The starting design is an antibody Fv, a paired VH and VL, posed against a RidA family protein from Cloacibacillus evryensis. Proteins of this family are best known for clearing reactive enamine and imine intermediates. VH covers one helix of the target and the loops beside it, while VL leans on neighbouring loops. Every structure here is modelled and every binding outcome is computed from such models, so each is a prediction and not a measurement; whether any of these designs really binds is unknown. Residues are numbered sequentially along each chain as shown, not by an antibody scheme.

Target sequence: MAKNGTFHLGGNRMTRKVVNCDKVPPAIGSYSQGVWAGNLLFLTGVCGADAGSGEILGHGDIRVETKAAMETAKAMLASEGLTFDNVVNARIYITSFDDFKKIDEVYRSYFTAPYPARATVETAKLADGAHVEIVFVAYKE

Starting design: VH: EVQLVQSGAEVKKPGSSVKVSCKASGYTFLFHAIHWVRQAPGQSLEWIGYIYPAFGVTDYNQKFKNRATLTVDNPTNTAYMELSSLRSEDTAFYYCVNTNYNNDYWGQGTLVTVSS VL: DIQLTQSPSTLSASVGDRVTITCRASESVDDGDYNKITWFQQKPGKAPKLLMYAVSILASGVPSRFSGSGSGTEFTLTISSLQPDDFATYYCQQRYGGRRSFGQGTKVEVK

Modelled complex:
């Protein structure tokens, strides 16, 4: 039973619902700042990088670098009406486990128990010379 | 057409403070660090620190850590550098600097003279 | 903080000379992507002018007689044939982790 005689493709409903936070750099490459899938928000990995220069903020002090990354995520969450209380999953990529205690000290200061599910992985290298990158998934009821 | 316009020259007594302003235009102020650099007459360049306006993240040269304070006023696209407990060796041109990937943009400089 | 030492401090040269300035870092400036060495030219009474970045990439409008090289802790600026406009003070700068430090400068002056 066609109401208008046109052929509707399901692909039109598969347009990504994206995050466009004006307090963080726009996504210029082949990625989005975040994408909604139902009630789940998948955020892009956050580093503590200056968007204009590409320079990692706070290099030489991993606590400052981690703070910059967490504040980037905070801004993206806030643009969607969310806080870190909405975060259900975190993947933390680091270049050295010698930094882990300092990274975790900053990271946990943005949460209250119970904490999100989490994995931490040491990698050989991160983009732009970053020492930490964090990928969050949030949920909104 | 990035422009960084700084406040005018200042004469200060030892022990006082100075606050230099830097008004930015021609780019997205929030997403670029502002660095502060000084140069005493006839001397080398000396980095003071930076501030990233969107998050207020700062980093300082250890030499200035306890005397320099970098702030921003985001609605007016203005950065500030305050230096306290001034000494005669703080007499210098103070510059704000915006770095993008392949260019530096320097303010015109602010001469701060510290003398009795 | 990473310390930079330039040599020589002063260099007397004539138009047409090949000039080489060395910058040595107290530790590596390679952030896992590229070496974070920048060169500036400064003339009296003016703010420094960006000459090149990432060791060897010329800033816009900089003549091809300027070149840079090096890796790790040792870097050079070369002017292949010195011109009258090139008499100035030259600074190297490191940008590792968004921090800055400068060499003490090299004054290139008329012989």
């Amino acid at each position: 039973m066609a109401k208008n005689g046109t052929f509707h493709l399901g692909g039109n409903r598969m347009t990504r619902k994206v995050v466009n936070c004006d307090k963080v750099p726009p996504a210029i490459g082949s990625y989005s700042q975040g994408v909604w899938a139902g009630n789940l928000l998948f955020l892009t990995g956050v580093c503590g990088a200056d968007a204009g220069s590409g320079e990692i903020l706070g290099h030489g002090d991993i606590r400052v670098e981690t703070k910059a990354a967490m504040e980037t995520a905070k801004a993206m969450l806030a643009s969607e009406g969310l806080t870190f209380d909405n975060v259900v999953n975190a993947r933390i990529y680091i270049t050295s486990f010698d930094d882990f205690k300092k990274i975790d000290e900053v990271y946990r200061s943005y949460f209250t128990a119970p904490y999100p599910a989490r994995a931490t992985v040491e990698t050989a290298k991160l983009a732009d010379g970053a020492h930490v990158e964090i990928v969050f998934v949030a949920y909104k009821e | 057409e990035v422009q960084l316009v700084q406040s005018g020259a200042e004469v200060k007594k030892p022990g006082s403070s100075v606050k230099v302003s830097c008004k930015a235009s021609g780019y997205t102020f929030l997403f670029h660090a502002i660095h502060w650099v000084r140069q005493a007459p006839g001397q080398s360049l000396e980095w003071i620190g930076y501030i990233y306006p969107a998050f207020g993240v700062t980093d300082y040269n250890q030499k200035f850590k306890n005397r320099a304070t970098l702030t921003v006023d985001n609605p007016t696209n203005t950065a500030y550098m305050e230096l306290s407990s001034l000494r005669s060796e703080d007499t210098a041109f103070y510059y704000c600097v915006n770095t993008n990937y392949n260019n530096d943009y320097w303010g015109q400089g602010t001469l701060v003279t510290v003398s009795s | 903080d990473i310390q930079l030492t330039q040599s020589p401090s002063t260099l007397s040269a004539s138009v047409g000379d090949r000039v080489t300035i060395t910058c040595r870092a107290s530790e590596s400036v390679d952030d896992g992507d590229y070496n974070k060495i920048t060169w500036f030219q400064q003339k009296p009474g003016k703010a420094p002018k960006l000459l090149m970045y990432a060791v060897s990439i010329l800033a816009s409008g900089v003549p091809s007689r300027f070149s840079g090289s090096g890796s790790g802790t040792e870097f050079t600026l070369t002017i292949s044939s010195l011109q009258p406009d090139d008499f100035a003070t030259y600074y190297c700068q490191q940008r590792y982790g968004g921090r800055r430090s400068f060499g003490q400068g090299t004054k290139v002056e008329v012989k």

In the starting pose, VH Phe31 lies against the target's Asp22, Lys23 and Val24, and VH Phe55 reaches the helix at Glu71 and Thr72. Between them, VH Tyr50 and Tyr52 cover the target's Leu57. On the VL side, Tyr96 stacks its bulk against the target's His59, Arg100 forms a salt bridge with Glu55, and Asp33 sits uncomfortably near Asp128, a like charge. This design is the first incumbent.

The first variant carries three substitutions: glutamine in place of VH His32, isoleucine in place of VL Asp31 and threonine in place of VL Gly97. His32 rests on the target's Gly52, Asp31 only grazes Asp128 and Gly129, and Gly97 only grazes Ile56 and His59. Computed binding is essentially unchanged, and the incumbent stays. Gln32 now touches Ala51 as well as Gly52, and Thr97 packs on His59 and bonds to it through its backbone, while Ile31 still does little. VH Tyr52 loses its contact with Asp50. The new contacts look useful, but they do not translate into a predicted gain, and the model does not show why.

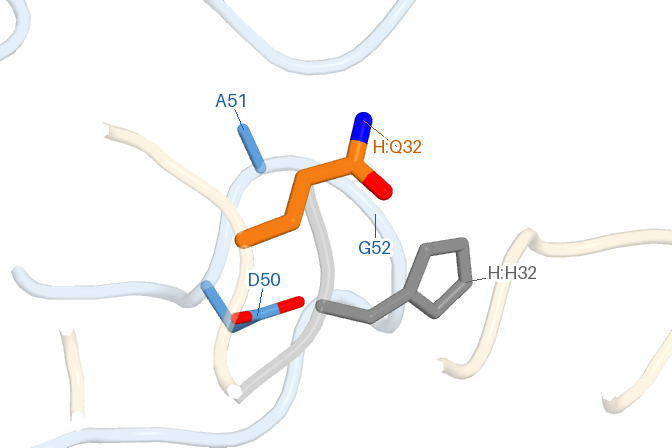
Glutamine in place of VH His32, near the target's Asp50, Ala51 and Gly52, with the old side chain in gray, the new one in orange and the target's residues in blue. The close-ups each come from a single predicted structure, whose polar contacts are dashed; only those that persist from model to model count as bonds in the text.

The next variant has a single substitution, arginine in place of VH Tyr52, the CDR-H2 residue that covers the target's Asp50 and Leu57. It is expected to be a far weaker binder, so the incumbent is kept. The model finds no settled position for Arg52. A likely reason is that a charged chain is a poor replacement for an aromatic ring against leucine.

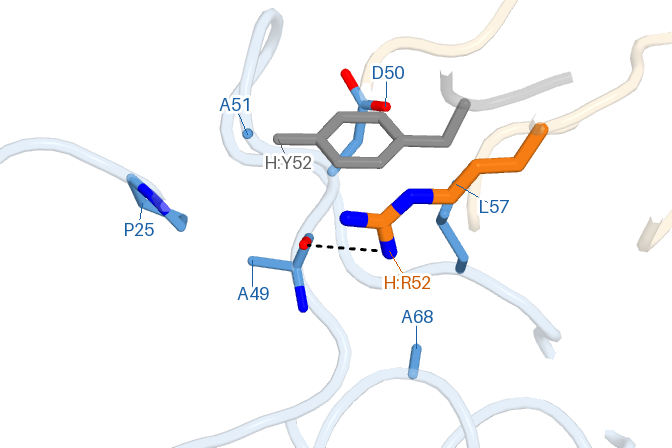
Arginine in place of VH Tyr52, with the target's Pro25, Ala49, Asp50, Ala51, Leu57 and Ala68.

On the other chain, arginine goes in place of VL Tyr96, whose ring packs on the target's His59. Predicted binding is weaker, and the substitution is dropped. Arg96 has no reliable placement in the model, and the loss probably reflects the missing aromatic surface beside His59.

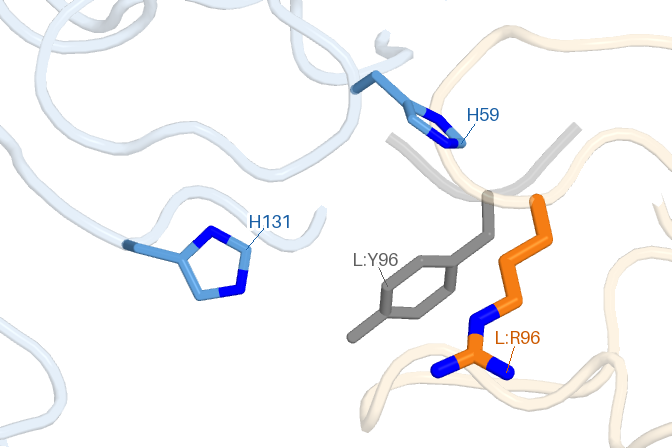
Arginine in place of VL Tyr96, with the target's His59 and His131.

Two VH substitutions come together next: glutamate in place of Tyr52, and histidine in place of Tyr101. Tyr52 covers Asp50 and Leu57 as before; Tyr101, in CDR-H3, contributes a bond between its own backbone and that of the target's Gly52. The pair is predicted to destabilize the complex, and the incumbent remains. Neither new residue is placed with confidence. Glutamate would bring a negative charge towards the target's Asp50, a plausible cost, though the pair leaves the share of each substitution open.

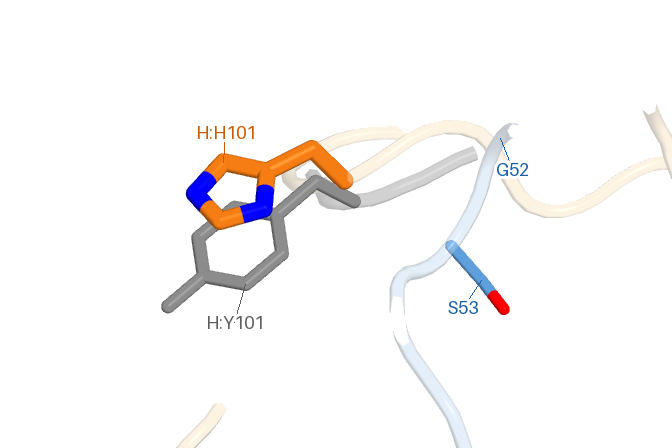
Histidine in place of VH Tyr101, with the target's Gly52 and Ser53.

VL Tyr96 is then tested again, now with glutamine in its place; the old contact is the same packing on His59. Computed binding goes down, and the tyrosine stays. Gln96 is not placed reliably either. Glutamine is uncharged, so the missing ring is a better explanation than charge alone for both results at this position.

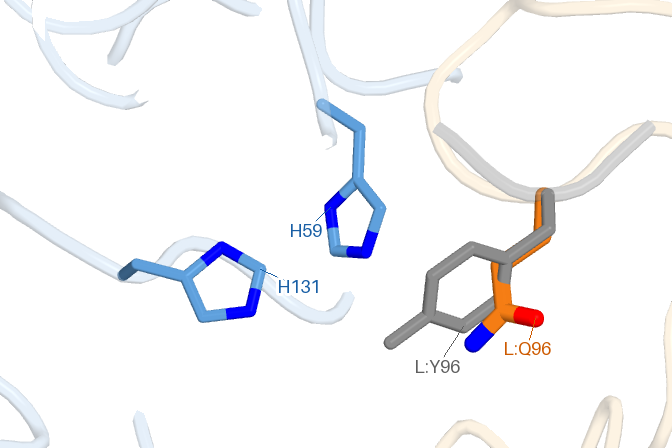
Glutamine in place of VL Tyr96, with the variant laid onto the earlier design's pose, near the target's His59 and His131.

In CDR-H2, tyrosine goes in place of VH Val57, a small side chain that only just reaches the target's Val64 and Ala68. This variant is expected to be a much stronger binder and becomes the incumbent. Tyr57 packs on Gly58 and Val64. Nearby, VH Thr28 now meets Lys23, and VH Phe31 extends to Glu71 and Ala75, while Tyr52 gives up its contact with Asp50. The larger aromatic side chain probably fills space that valine leaves open.

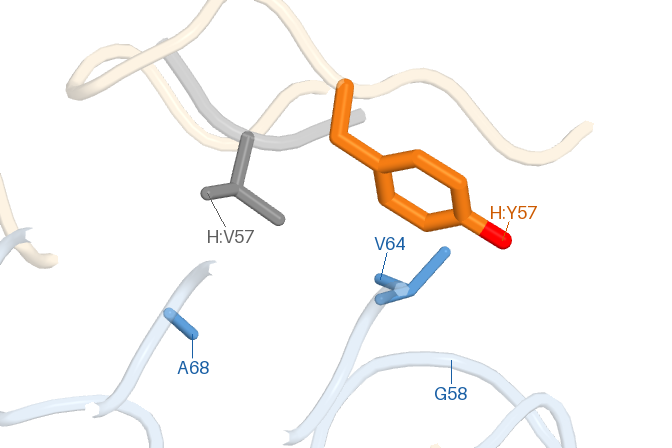
Tyrosine in place of VH Val57, with the target's Gly58, Val64 and Ala68.

Two VL glycines change next: glutamate in place of Gly32 and asparagine in place of Gly98. Gly32 bonds through its backbone to the target's Lys125; Gly98 makes only faint contact with Glu55 and Ile56. The computed binding holds level, and the incumbent is not replaced. Glu32 forms a salt bridge with Lys125. Asn98 hydrogen-bonds to Asp50 and Ser53, packs on Asp50 and Glu55, and adds a backbone bond to Glu55, but VL Arg99 loses its hydrogen bond to His59. On contacts alone one might expect a gain, so they do not explain the flat result.

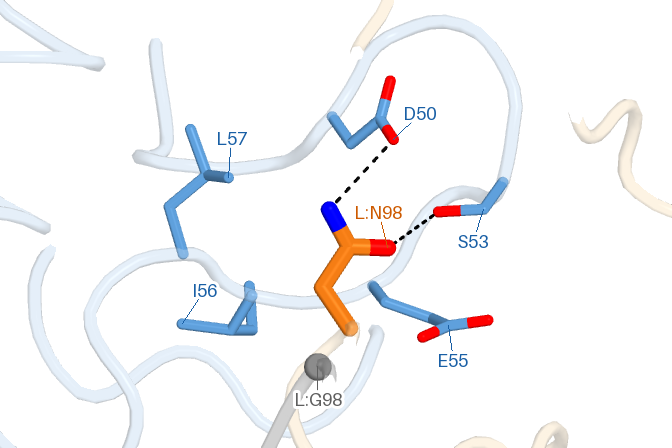
Asparagine in place of VL Gly98, with the target's Asp50, Ser53, Glu55, Ile56 and Leu57.

Another variant combines tyrosine in place of VH Phe55, glutamate in place of VH Asp59 and tyrosine in place of VL Arg100. In the incumbent, Phe55 lies along the helix on Val64, Lys67, Ala68 and Glu71, Asp59 is only marginally near the target's His59, and Arg100 holds its salt bridge with Glu55. Together they are predicted to destabilize the complex severely, and none is kept. All three new side chains lack a confident position. Losing the charge pairing with Glu55 may contribute, but the three cannot be separated.

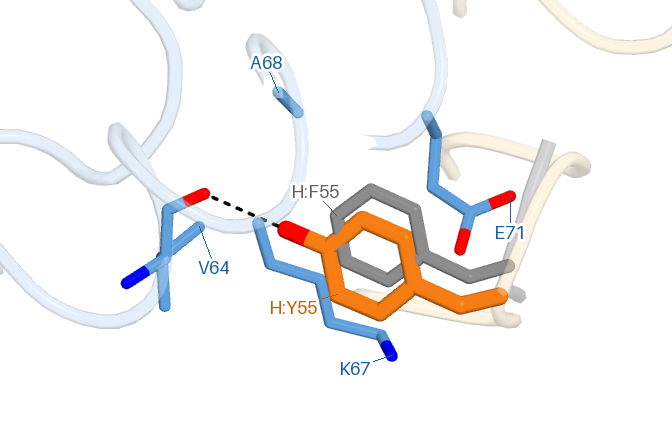
Tyrosine in place of VH Phe55, with the target's Val64, Lys67, Ala68 and Glu71.

Leucine in place of VH Tyr52 now joins phenylalanine in place of VL Gly32. Tyr52 packs on the target's Leu57, and Gly32 has its backbone bond to Lys125. Predicted binding is weaker, so both are set aside. Leu52 still packs on Leu57, but Phe32 finds no steady partner. The whole pose moves: VH Tyr57 turns to the backbone of Gly60 and to Asp61, while VH Thr28 and Phe31 let go of Lys23, and Phe31 of Ala75. Greasiness at position 52 seems not to be enough without the ring, though Phe32 may share the blame.

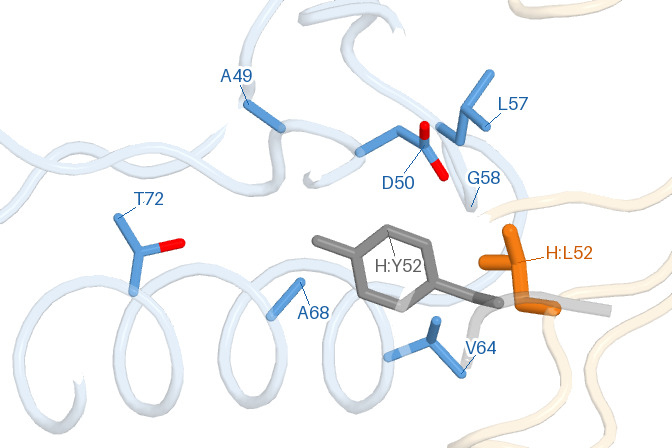
Leucine in place of VH Tyr52, with the target's Ala49, Asp50, Leu57, Gly58, Val64, Ala68 and Thr72.

In CDR-L3, tyrosine goes in place of VL Gly97 and histidine in place of VL Arg100. Gly97 offers a backbone bond to the target's His59, and Arg100 its salt bridge with Glu55. Computed binding goes up by a large margin, and both substitutions are carried forward. Tyr97 keeps the backbone bond, packs on Ile56, His59, Gly129 and His131, and uses its side chain to bond to the backbone of Gly129. His100 hydrogen-bonds to Glu55, and VL Asp31 settles on Gly129. Against that, VH His32 and Thr99 lose their packing on Gly52 and Ser53. The broad new aromatic contact is a likely contributor, but the pair was not split.

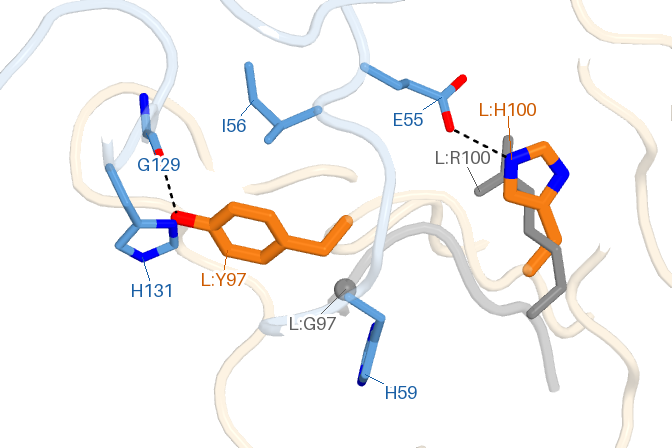
Tyrosine in place of VL Gly97 and histidine in place of VL Arg100, with the target's Glu55, Ile56, His59, Gly129 and His131.

A lone CDR-H3 substitution follows, asparagine in place of VH Thr99, which brushes the target's Asp50, Gly52, Ser53 and Glu55 without gripping any of them. The prediction barely moves, and the incumbent keeps its threonine. Asn99 gains a backbone-to-backbone bond with Ser53, and VH His32 returns to Gly52. Since the new bond does not involve the asparagine side chain, a neutral result is unsurprising.

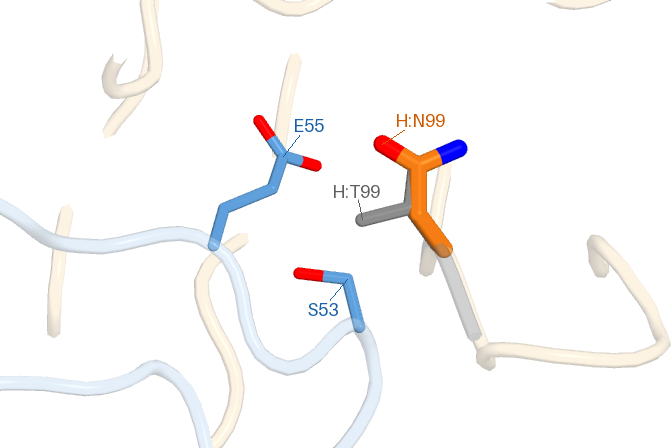
Asparagine in place of VH Thr99, with the target's Ser53 and Glu55.

The next pair is tyrosine in place of VH Phe55 and aspartate in place of VL Tyr97. Phe55 covers Val64, Lys67, Ala68 and Glu71; Tyr97 has the wide contact around His59 and Gly129 just described. The variant is expected to be a far weaker binder, and the incumbent stands. Tyr55 keeps only Lys67. Asp97 hydrogen-bonds to His59, packs on His59 and Gly129, and pairs backbone to backbone with Asp128. The pose shifts, and VH Thr28 and Phe31 leave Lys23. New contacts by VH Tyr50, Thr99 and Tyr101 do not make up for this. Lost aromatic and hydrophobic surface is the likeliest common thread.

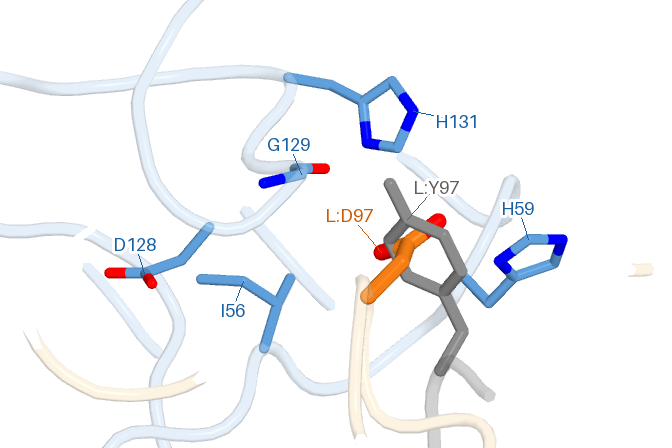
Aspartate in place of VL Tyr97, with the target's Ile56, His59, Asp128, Gly129 and His131.

Three substitutions now arrive at once: proline in place of VH Thr28, isoleucine in place of VH Phe55 and arginine in place of VL Lys36. Thr28 packs on the target's Lys23, Phe55 lies on the helix as before, and Lys36 has no steady contact. The trio is predicted to stabilize the complex, a plain improvement, and becomes the incumbent. Pro28 touches Asp22 as well as Lys23. Ile55 keeps Lys67, Ala68 and Glu71 but loses Val64. Arg36 bonds through its side chain to the backbone of Asp128, and VL Asp33 now packs on Lys125 and Ala127. The added polar contact from Arg36 may help, but no variant isolates it.

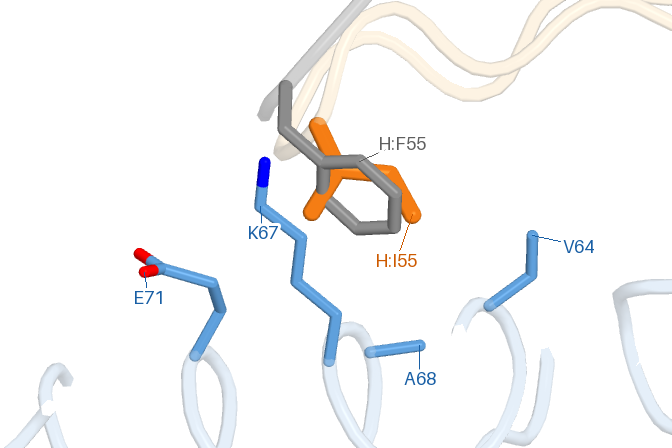
Isoleucine in place of VH Phe55, with the target's Val64, Lys67, Ala68 and Glu71.

Valine in place of VH Pro28 is paired with isoleucine in place of VH Tyr52. Pro28 packs on Asp22 and Lys23, and Tyr52 on Leu57 and Ala68. Predicted binding is much weaker, and neither is kept. Val28 retains only Lys23, and Ile52 only Leu57. VH Tyr50 gains a bond to the backbone of Gly58, which does not rescue the variant. As with leucine, an aliphatic side chain at 52 probably offers too little surface, although Val28 could also contribute.

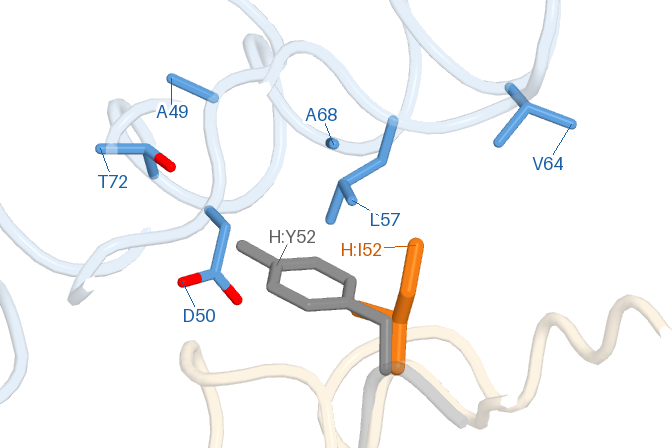
Isoleucine in place of VH Tyr52, with the target's Ala49, Asp50, Leu57, Val64, Ala68 and Thr72.

Position 57 is revisited alone, with lysine in place of VH Tyr57, which packs on Gly58 and Val64. Computed binding falls steeply, and the tyrosine remains. Lys57 still touches Val64 but not Gly58, and across the interface VL Tyr97 loses its backbone bond to His59. A charged chain is probably a poor match for valine.

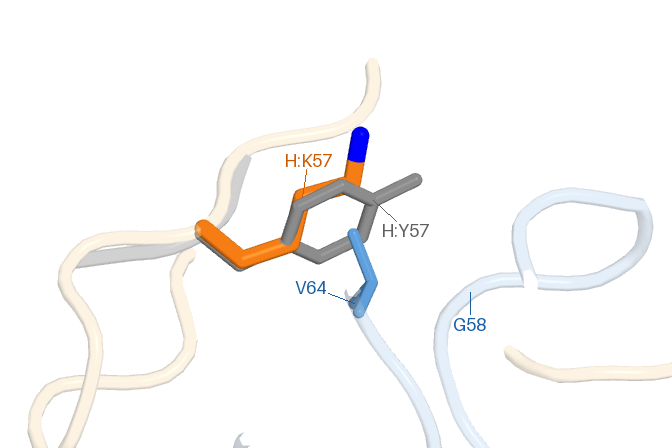
Lysine in place of VH Tyr57, with the target's Gly58 and Val64.

Another variant puts lysine in place of VH Pro28, isoleucine in place of VH Phe31 and leucine in place of VL Tyr97. Pro28 touches Asp22 and Lys23; Phe31 spans Lys23, Val24, Glu71, Thr72 and Ala75 and pairs backbone to backbone with Ala51; Tyr97 holds its broad patch around His59 and Gly129. The complex is predicted to be strongly destabilized, and the incumbent stays. Lys28 keeps only Lys23, a like charge. Ile31 retains the backbone pairing but packs only on Ala51 and Glu71, and Leu97 makes just glancing contact. Two aromatic surfaces shrink together, which probably matters, though no single substitution can be blamed.

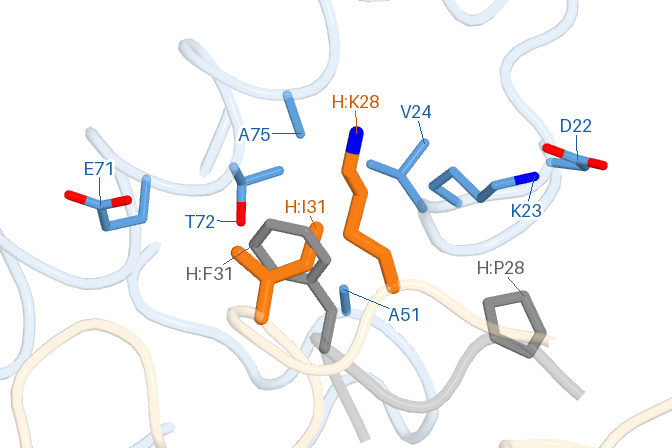
Isoleucine in place of VH Phe31 and lysine in place of VH Pro28, with the target's Asp22, Lys23, Val24, Ala51, Glu71, Thr72 and Ala75.

The best design overall is therefore the incumbent with VH Pro28, Ile55 and Tyr57 and VL Arg36, Tyr97 and His100. It is predicted to bind far more strongly than the starting design, and its modelled interface is confident.

Best design: VH: EVQLVQSGAEVKKPGSSVKVSCKASGYPFLFHAIHWVRQAPGQSLEWIGYIYPAIGYTDYNQKFKNRATLTVDNPTNTAYMELSSLRSEDTAFYYCVNTNYNNDYWGQGTLVTVSS VL: DIQLTQSPSTLSASVGDRVTITCRASESVDDGDYNRITWFQQKPGKAPKLLMYAVSILASGVPSRFSGSGSGTEFTLTISSLQPDDFATYYCQQRYYGRHSFGQGTKVEVK

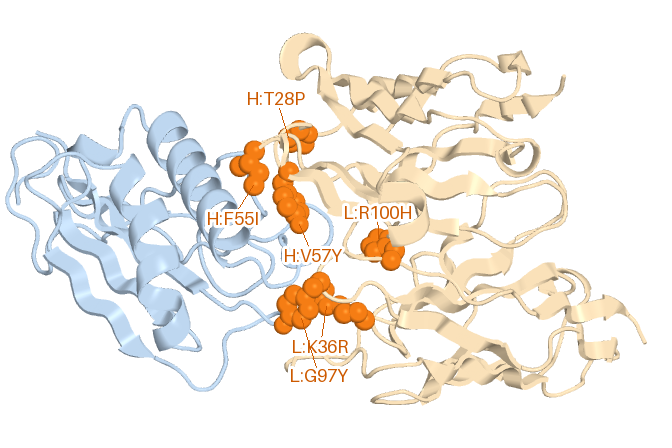
The whole final complex, with the target in pale blue, the binder in pale orange and the side chains that differ from the start as orange spheres.

What this target wants, as far as the predictions go, is aromatic surface at a few fixed places. The clearest evidence is at VH 57, where tyrosine against Gly58 and Val64 gains alone and lysine loses alone. VH 52 also favors tyrosine, over Leu57: arginine fails by itself, and glutamate, leucine and isoleucine all fall short in combinations. VL 96 favors tyrosine beside His59, since arginine and glutamine each weaken the prediction alone. Tyrosine at VL 97 looks valuable around His59 and Gly129, but it arrived with His100, and its replacements were tested only in company.

Along the helix, VH 55 favors a hydrophobic side chain; phenylalanine and isoleucine both serve, while tyrosine appears only in variants that lose badly, always with other changes. VH Phe31 bridges the helix and the Lys23 loop and is best left alone, with the caution that isoleucine was tried only in a trio. VL 100 should offer Glu55 a partner, either arginine or histidine. Proline at VH 28 and arginine at VL 36 are reasonable choices, but their separate value is unproven.

VH 99 tolerates asparagine, and the changes tried together at VH 32, VL 31 and the then-glycine VL 97 were neutral as a set, as were those at VL 32 and 98. These are places to adjust other properties, not obvious sources of affinity. The predictions advise against putting charged or small aliphatic side chains where the tyrosines sit, and against counting new hydrogen bonds as gains when they cost aromatic cover.